The binder, a nanobody, covers a patch of helix, strand and loop on a nuclear transport factor 2 family protein from Microbacteriaceae, where hydrophobic side chains lie among polar and charged ones. All structures and outcomes here come from prediction, not from an assay.

Target: MPARAAAPDGYRGALDAYIAGTNTHDFDHVRPLLHPDVVFRFSDTDCTTLLAAQHYFENTWSVVQDEHYEAVDVAWRVPTPTTAIASYTYRWAGVIDGERRSGSGRATNVFVTGTDGRWVLAHEHLSPAP

Starting nanobody: QVQLVESGGGSVQAGGSLRLSCAASGKTNNIAAMGWFRQAPGKEREGVAALLRRFNLAYYADSVKGRFTVSLDNAKNTVYLQMNSLKPEDTALYYCAATTGFTSRILKPENYDYWGQGTQVTVSA

Structure prediction before any mutation:
Amino acid sequence: MPARAAAPDGYRGALDAYIAGTNTHDFDHVRPLLHPDVVFRFSDTDCTTLLAAQHYFENTWSVVQDEHYEAVDVAWRVPTPTTAIASYTYRWAGVIDGERRSGSGRATNVFVTGTDGRWVLAHEHLSPAP
Amino acid sequence: QVQLVESGGGSVQAGGSLRLSCAASGKTNNIAAMGWFRQAPGKEREGVAALLRRFNLAYYADSVKGRFTVSLDNAKNTVYLQMNSLKPEDTALYYCAATTGFTSRILKPENYDYWGQGTQVTVSA
């Protein structure tokens, strides 16, 4: 069976997989969903390598116990057949220092695909809620 | 690599208010948390209020909850401590501090790498 071209909305599945992967709290479930040159613009620092991103995620999971992360109100722009941009409200909740905490903000994700039809995250920017 | 400059200390009567400012300069993009600590004569330095940048979360010592508010102006790299309903027991030298280490024990002075010179707050009965 030839490699199936991505369905027109395969990038929606890539976002869902990314969110689900982050909720496993295991970077081995996130790493394959990321472009090798992925960039994260987090609110407190930038991560421009996969190793830096891994350290950031694992450090966050070590501090925020039982972290749950979600994307809500997702809006898509698809400027080319190989590029999809998600804009959404992110929400998180978890336990820090024995206290339940939560927060929200805005996220932009850029997903790209190559000839194999697999969509991967190439860029994430987080910013405060308006 | 990070310099912290406090301002806004002074003397007030009990029930009064003061606003402390702490401007950060240098290599500030890696700061994970900024906070306020205080030391009264003969006592250990203690955490007062701190802000964790990753989530914009504020933490307060129990003794100041409801009276003090910490906030951050990212454009100016400046953290503020608004102190209301001041009591004589709030009298202390107040220090601004910053750390690059992301940790859950944000009010513990041993987790902070950079310190300001301190600004005196004196609250008279």
């Amino acid at each position: 069976m030839p490699a199936r071209a991505a369905a027109p909305d395969g990038y929606r599945g890539a976002l869902d997989a990314y969110i689900a992967g982050t909720n496993t709290h295991d970077f081995d479930h996130v790493r394959p969903l990321l472009h090798p040159d992925v960039v994260f613009r987090f609110s407190d620092t930038d991560c421009t390598t996969l190793l830096a991103a891994q350290h950031y995620f694992e450090n966050t999971w070590s501090v925020v116990q039982d972290e749950h992360y979600e994307a809500v109100d997702v809006a898509w722009r698809v400027p080319t057949p190989t590029t999809a941009i998600a804009s959404y409200t992110y929400r998180w909740a978890g336990v820090i220092d024995g206290e339940r905490r939560s927060g929200s903000g805005r996220a932009t994700n850029v997903f790209v695909t190559g000839t194999d039809g697999r969509w991967v995250l190439a860029h994430e920017h987080l910013s405060p809620a308006p | 690599q990070v310099q912290l400059v406090e301002s806004g200390g002074g003397s007030v009567q009990a029930g009064g208010s003061l606003r402390l400012s702490c401007a950060a300069s240098g290599k500030t993009n890696n700061i994970a948390a900024m906070g306020w600590f205080r030391q009264a004569p003969g006592k250990e330095r203690e955490g007062v209020a701190a802000l964790l940048r990753r989530f914009n979360l504020a933490y307060y010592a129990d003794s100041v909850k409801g009276r003090f508010t910490v906030s951050l102006d990212n454009a100016k790299n400046t953290v503020y401590l608004q102190m209301n309903s001041l009591k004589p027991e709030d009298t202390a030298l107040y220090y601004c501090a910053a750390t690059t280490g992301f940790t859950s024990r944000i009010l513990k002075p041993e987790n902070y790498d950079y310190w300001g010179q301190g600004t005196q707050v004196t609250v008279s009965a």

Numbering is sequential along each chain, not by an antibody scheme. The starting design, the first parent, meets the target through CDR2 and CDR3. Each round is compared with the parent, the best design so far.

## Round 1: Arg54Leu, Ala58Glu, Tyr59Asp

Relative to the parent, Arg54Leu, Ala58Glu and Tyr59Asp together greatly weaken the predicted association. The variant has no reliable placement on the target. In the parent's CDR2, Arg54 forms a salt bridge with target Asp44 and hydrogen bonds with Tyr56 and Thr60, while Ala58 and Tyr59 engage target Arg101. Leucine cannot supply those polar side-chain bonds, though any of the substitutions could contribute. The parent stays.

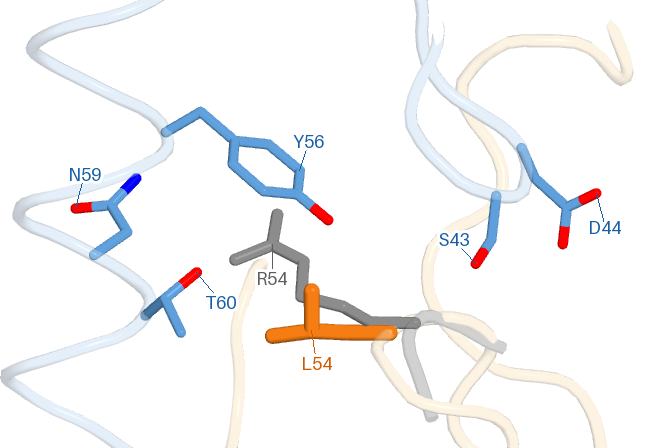
Arg54Leu near target Asp44, Tyr56 and Thr60, with the old side chain gray, the new one orange and target residues blue. These views use one predicted model apiece and draw its polar contacts as dashes; the text counts only contacts that most of the models share.

## Round 2: Phe102Leu

Next is Phe102Leu, in CDR3, which helps predicted binding. Phenylalanine rests against target Asn59, Thr60 and Val63; leucine keeps Asn59 and Val63. Binder Tyr59 gains a hydrogen bond to target Arg101, while binder Ser104 loses its contact with Asp97. A smaller hydrophobic group may sit more easily against this helix. The variant becomes the parent.

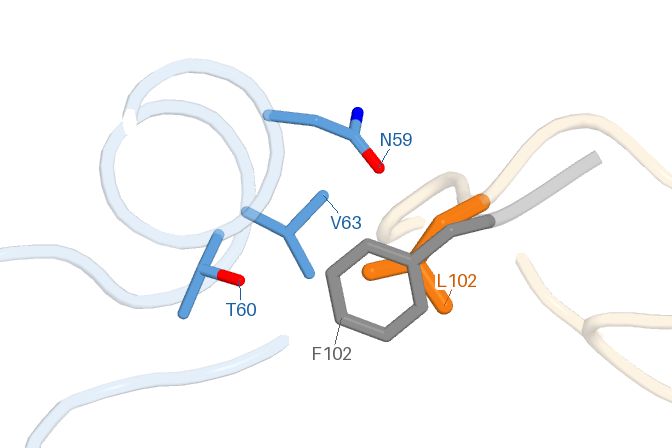
Phe102Leu with target Asn59, Thr60 and Val63.

## Round 3: Leu102Arg

One would expect the Leu102Arg variant to bind far more weakly than the parent. No dependable complex emerges. Leucine lies against target Asn59 and Val63, and a long, charged side chain probably suits the valine's nonpolar surface poorly. Leu102 stays.

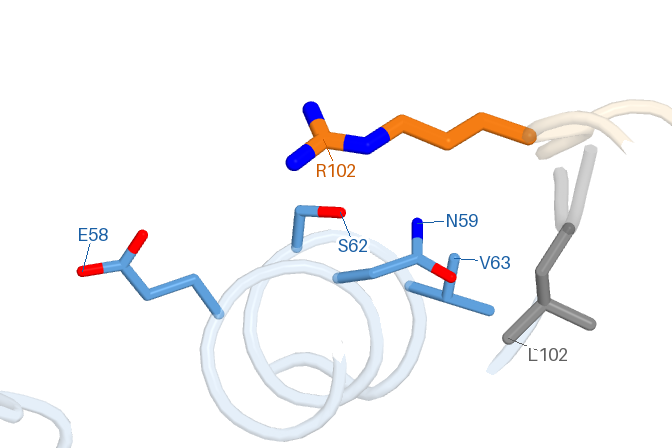
Leu102Arg, laid onto the parent's pose, near target Asn59 and Val63.

## Round 4: Arg54Tyr

Against the parent, Arg54Tyr sharply weakens the modelled association. The binder's position becomes uncertain. Arginine pairs with target Asp44 and hydrogen bonds to Tyr56, Asn59 and Thr60. Tyrosine lacks both the charge and the spread of hydrogen bond donors, which likely explains why this substitution alone is so costly. Arg54 stays.

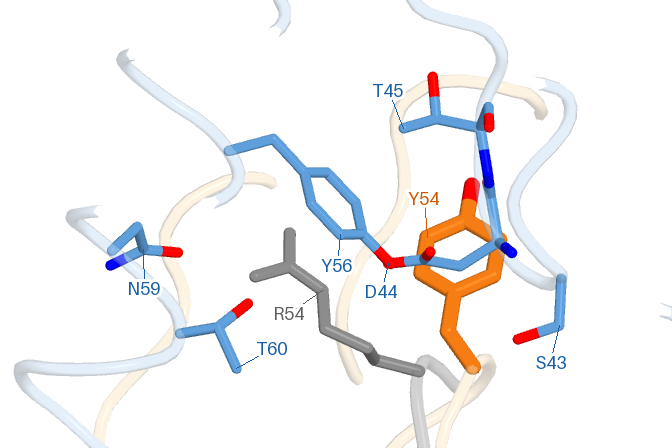
Arg54Tyr, laid onto the parent's pose, near target Asp44, Tyr56, Asn59 and Thr60.

## Round 5: Phe55Tyr

Consider Phe55Tyr, in CDR2: it hurts predicted binding severely. The parent's ring nestles among target Thr60, Val64, Trp92 and Ile96, whereas the variant cannot be placed with confidence. The added hydroxyl may be too bulky or too polar for this largely hydrophobic pocket. Phe55 stays.

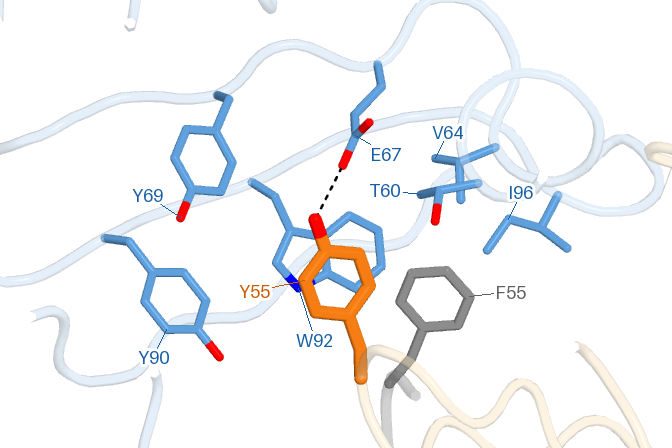
Phe55Tyr among target Thr60, Val64, Trp92 and Ile96.

## Round 6: Gly101Glu

The Gly101Glu variant is expected to bind more tightly than the parent. This CDR3 glycine makes no consistent contact, but glutamate reaches the target helix and hydrogen bonds to His55 and Asn59. Binder Ile106 also settles against Ile96 and Asp97, although the Tyr59 hydrogen bond to target Arg101 and the Leu102 contact with Val63 disappear. Giving the helix's polar groups an acceptor plausibly outweighs those losses. Glu101 is carried forward.

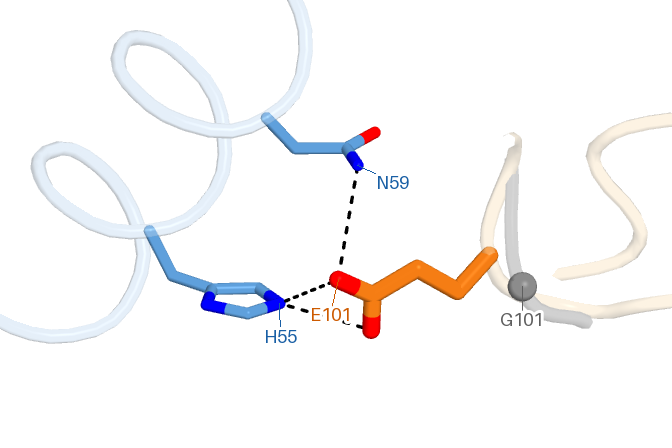
Gly101Glu with target His55 and Asn59.

## Round 7: Arg53Tyr, Tyr59Leu, Leu102Gly

Relative to the parent, Arg53Tyr, Tyr59Leu and Leu102Gly greatly weaken the computed association. No trustworthy arrangement remains. In the parent, Arg53 hydrogen bonds to the backbone of target Asp44, Tyr59 to that of Ile96, and the Leu102 backbone to target Asn59. Leucine lacks tyrosine's hydroxyl and glycine may loosen CDR3, but these effects cannot be separated. The parent stays.

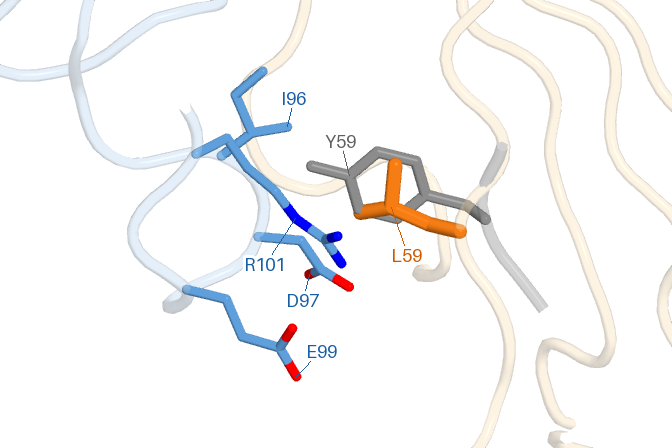
Tyr59Leu near target Ile96 and Arg101.

## Round 8: Phe55Lys, Leu102Phe, Ser104Asn

Now take Phe55Lys, Leu102Phe and Ser104Asn, which together hurt predicted binding. Lys55 finds a salt bridge with target Glu67 but keeps only Trp92 from the hydrophobic pocket. Phe102 spreads over the target helix, and Asn104 meets Asp97. Binder Asn30 loses its hydrogen bond to Thr45, and Tyr59 leaves Ile96. The new contacts apparently do not repay the lost ones, and the parent stays.

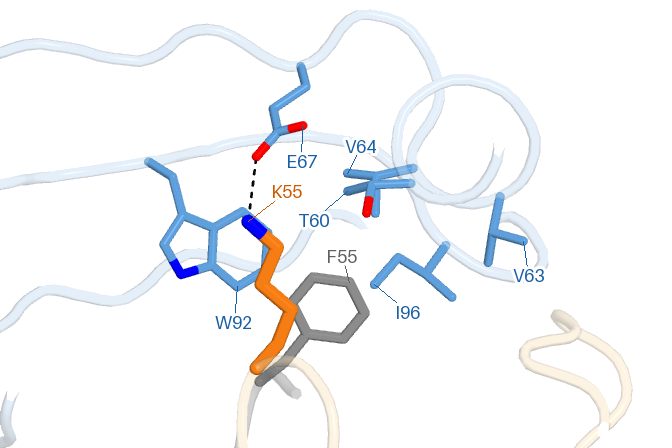
Phe55Lys with target Val64, Glu67, Trp92 and Ile96.

## Round 9: Ile31Lys, Arg54Tyr, Ser104His

One would expect the variant with Ile31Lys, Arg54Tyr and Ser104His to bind much more weakly than the parent. Its placement is unresolved. In the parent, CDR1's Ile31 has no persistent target contact and Ser104 only grazes the surface. Arg54Tyr, which removes the salt bridge to target Asp44, was similarly damaging alone, so little can be learned about its companions. The parent stays.

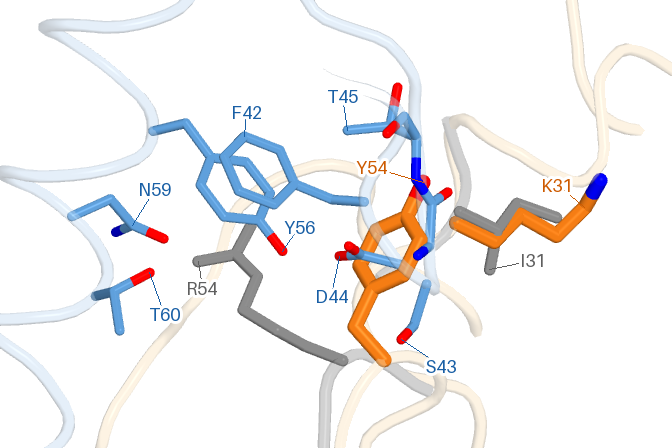
Arg54Tyr and Ile31Lys, laid onto the parent's pose, near target Ser43, Asp44 and Tyr56.

## Round 10: Ser104Ala

Compared with the parent, Ser104Ala leaves the predicted association essentially unaltered. Either side chain just brushes target Ser62, Val63 and Asp97, so the hydroxyl seems to contribute little. Ser104 is retained.

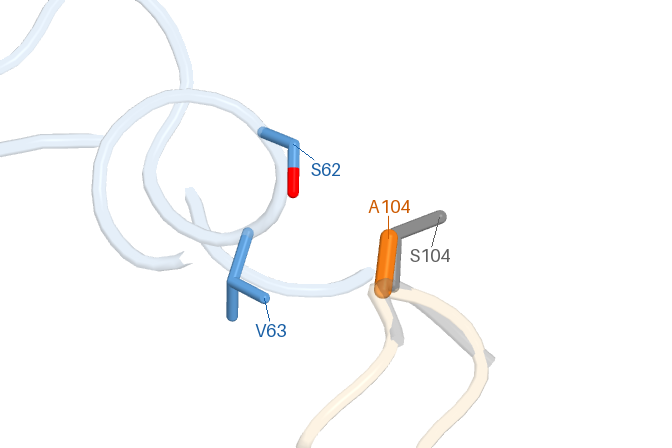
Ser104Ala near target Ser62 and Val63.

## Round 11: Phe55Met, Leu57Glu, Tyr59Trp

Turning to Phe55Met, Leu57Glu and Tyr59Trp, the combination hurts modelled binding. Met55 keeps target Val64, Trp92 and Ile96 but loses Thr60. Glu57 stays against Trp92 and turns leucine's contact with target Arg101 into a salt bridge. Trp59 covers Ile96 and Arg101 without tyrosine's hydrogen bond to the Ile96 backbone. A poorer overall fit may outweigh the new charge pair. The parent stays.

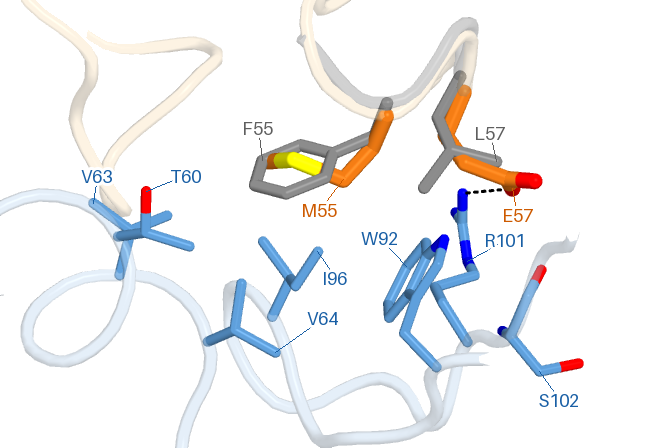
Phe55Met and Leu57Glu with target Val64, Trp92, Ile96 and Arg101.

## Round 12: Thr103Ile

The Thr103Ile variant is expected to bind more weakly than the parent. Both CDR3 side chains only skim target Val63, so local contacts do not explain this. Elsewhere, CDR3 gains contacts with Val63 and Asp97, but CDR2 loses its links from Arg54 to target Asn59, Phe55 to Thr60 and Ala58 to Arg101, suggesting a shift in how the loops sit. Thr103 stays.

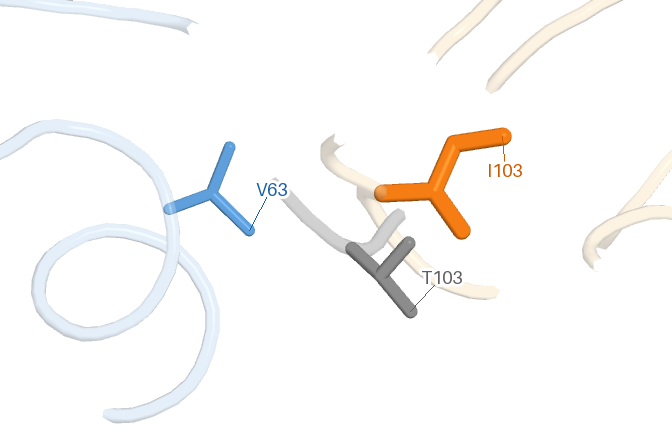
Thr103Ile near target Val63.

## Round 13: Arg54Leu, Tyr59Ile, Glu101Ser

Relative to the parent, Arg54Leu, Tyr59Ile and Glu101Ser drastically weaken the predicted association. No convincing complex forms. The substitutions remove the side chains that bond to target Asp44, the Ile96 backbone and His55, respectively. The result fits the other replacements of Arg54, without isolating its share. The parent stays.

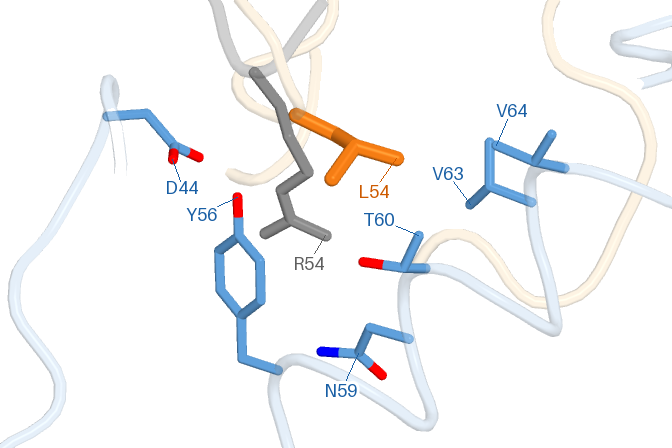
Arg54Leu near target Asp44, Tyr56, Asn59 and Thr60.

## Round 14: Asn29Leu, Ala32Ser, Arg105Lys

Next come Asn29Leu, Ala32Ser and Arg105Lys, which together help predicted binding. In CDR1, position 29 stays at the fringe of target Asp44 and Thr45, while Ser32 hydrogen bonds to Asp44, which alanine only approached. In CDR3, Lys105 forms a salt bridge with Asp97, which arginine scarcely reached. Binder Arg53 loses its hydrogen bond to the Asp44 backbone. Better pairing with the aspartates is a plausible cause, though no substitution is tested alone. All three are carried forward.

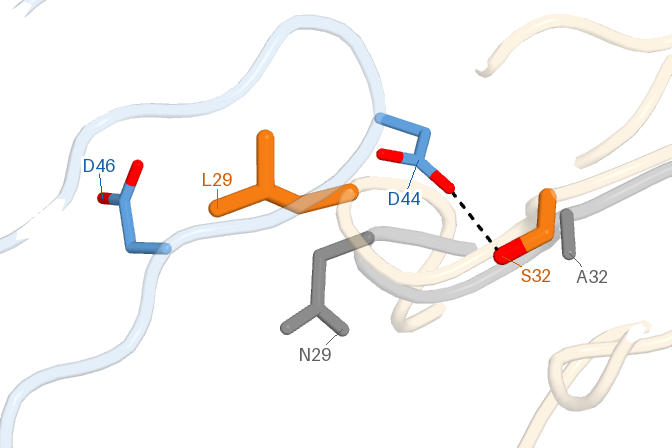
Asn29Leu and Ala32Ser near target Asp44 and Asp46.

## Round 15: Phe55Leu

One would expect the Phe55Leu variant to bind more weakly than the parent. Leucine keeps target Val64 and Trp92 but misses Thr60 and Ile96. Binder Tyr59 and Ile106 also lose contacts with Ile96, despite new hydrogen bonds from the CDR2 backbone to Ser43. Hydrophobicity alone seems insufficient; the pocket appears to prefer phenylalanine's size and shape. Phe55 stays.

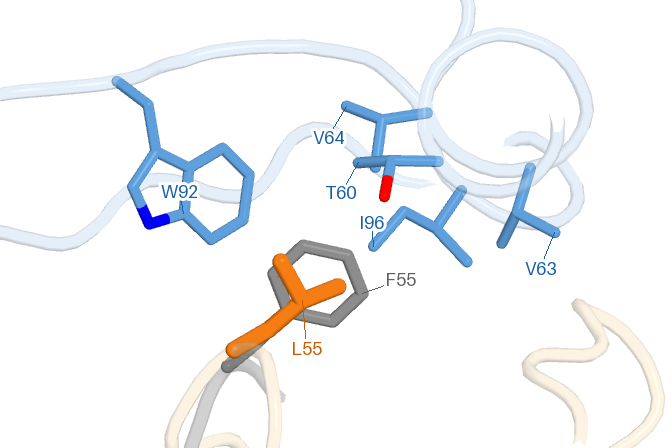
Phe55Leu among target Thr60, Val64, Trp92 and Ile96.

## The final design

The best design overall comes from round 14 and carries Asn29Leu, Ala32Ser, Gly101Glu, Phe102Leu and Arg105Lys. It is predicted to bind far better than the start, with a confidently modelled interface.

Final nanobody: QVQLVESGGGSVQAGGSLRLSCAASGKTLNISAMGWFRQAPGKEREGVAALLRRFNLAYYADSVKGRFTVSLDNAKNTVYLQMNSLKPEDTALYYCAATTELTSKILKPENYDYWGQGTQVTVSA

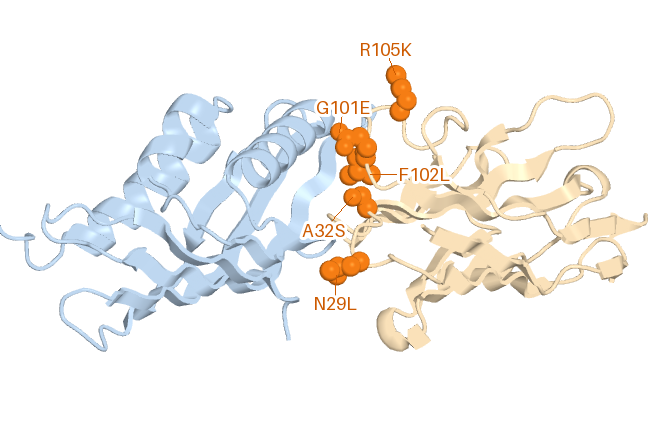
The final complex, with the target pale blue, the binder pale orange and side chains that differ from the start as orange spheres.

## What the target wants

The predictions favor a CDR2 core of Arg54, linking target Asp44 to the helix, and Phe55, filling the pocket of Thr60, Val64, Trp92 and Ile96. Binder Tyr59 adds a ring and hydroxyl beside Ile96 and Arg101, though it is only ever replaced in combinations.

Around this core, they favor a hydrogen bond acceptor, glutamate, at binder position 101 facing target His55 and Asn59, a medium-sized hydrophobic residue at 102, and threonine over isoleucine at 103. Ser32 and Lys105 complement target Asp44 and Asp97, with evidence only as part of a group. Position 104 accepts serine or alanine.

The predictions argue against removing the arginine at binder position 54, making 55 smaller or more polar, placing arginine at 102, or trading close-fitting CDR2 side chains for new salt bridges.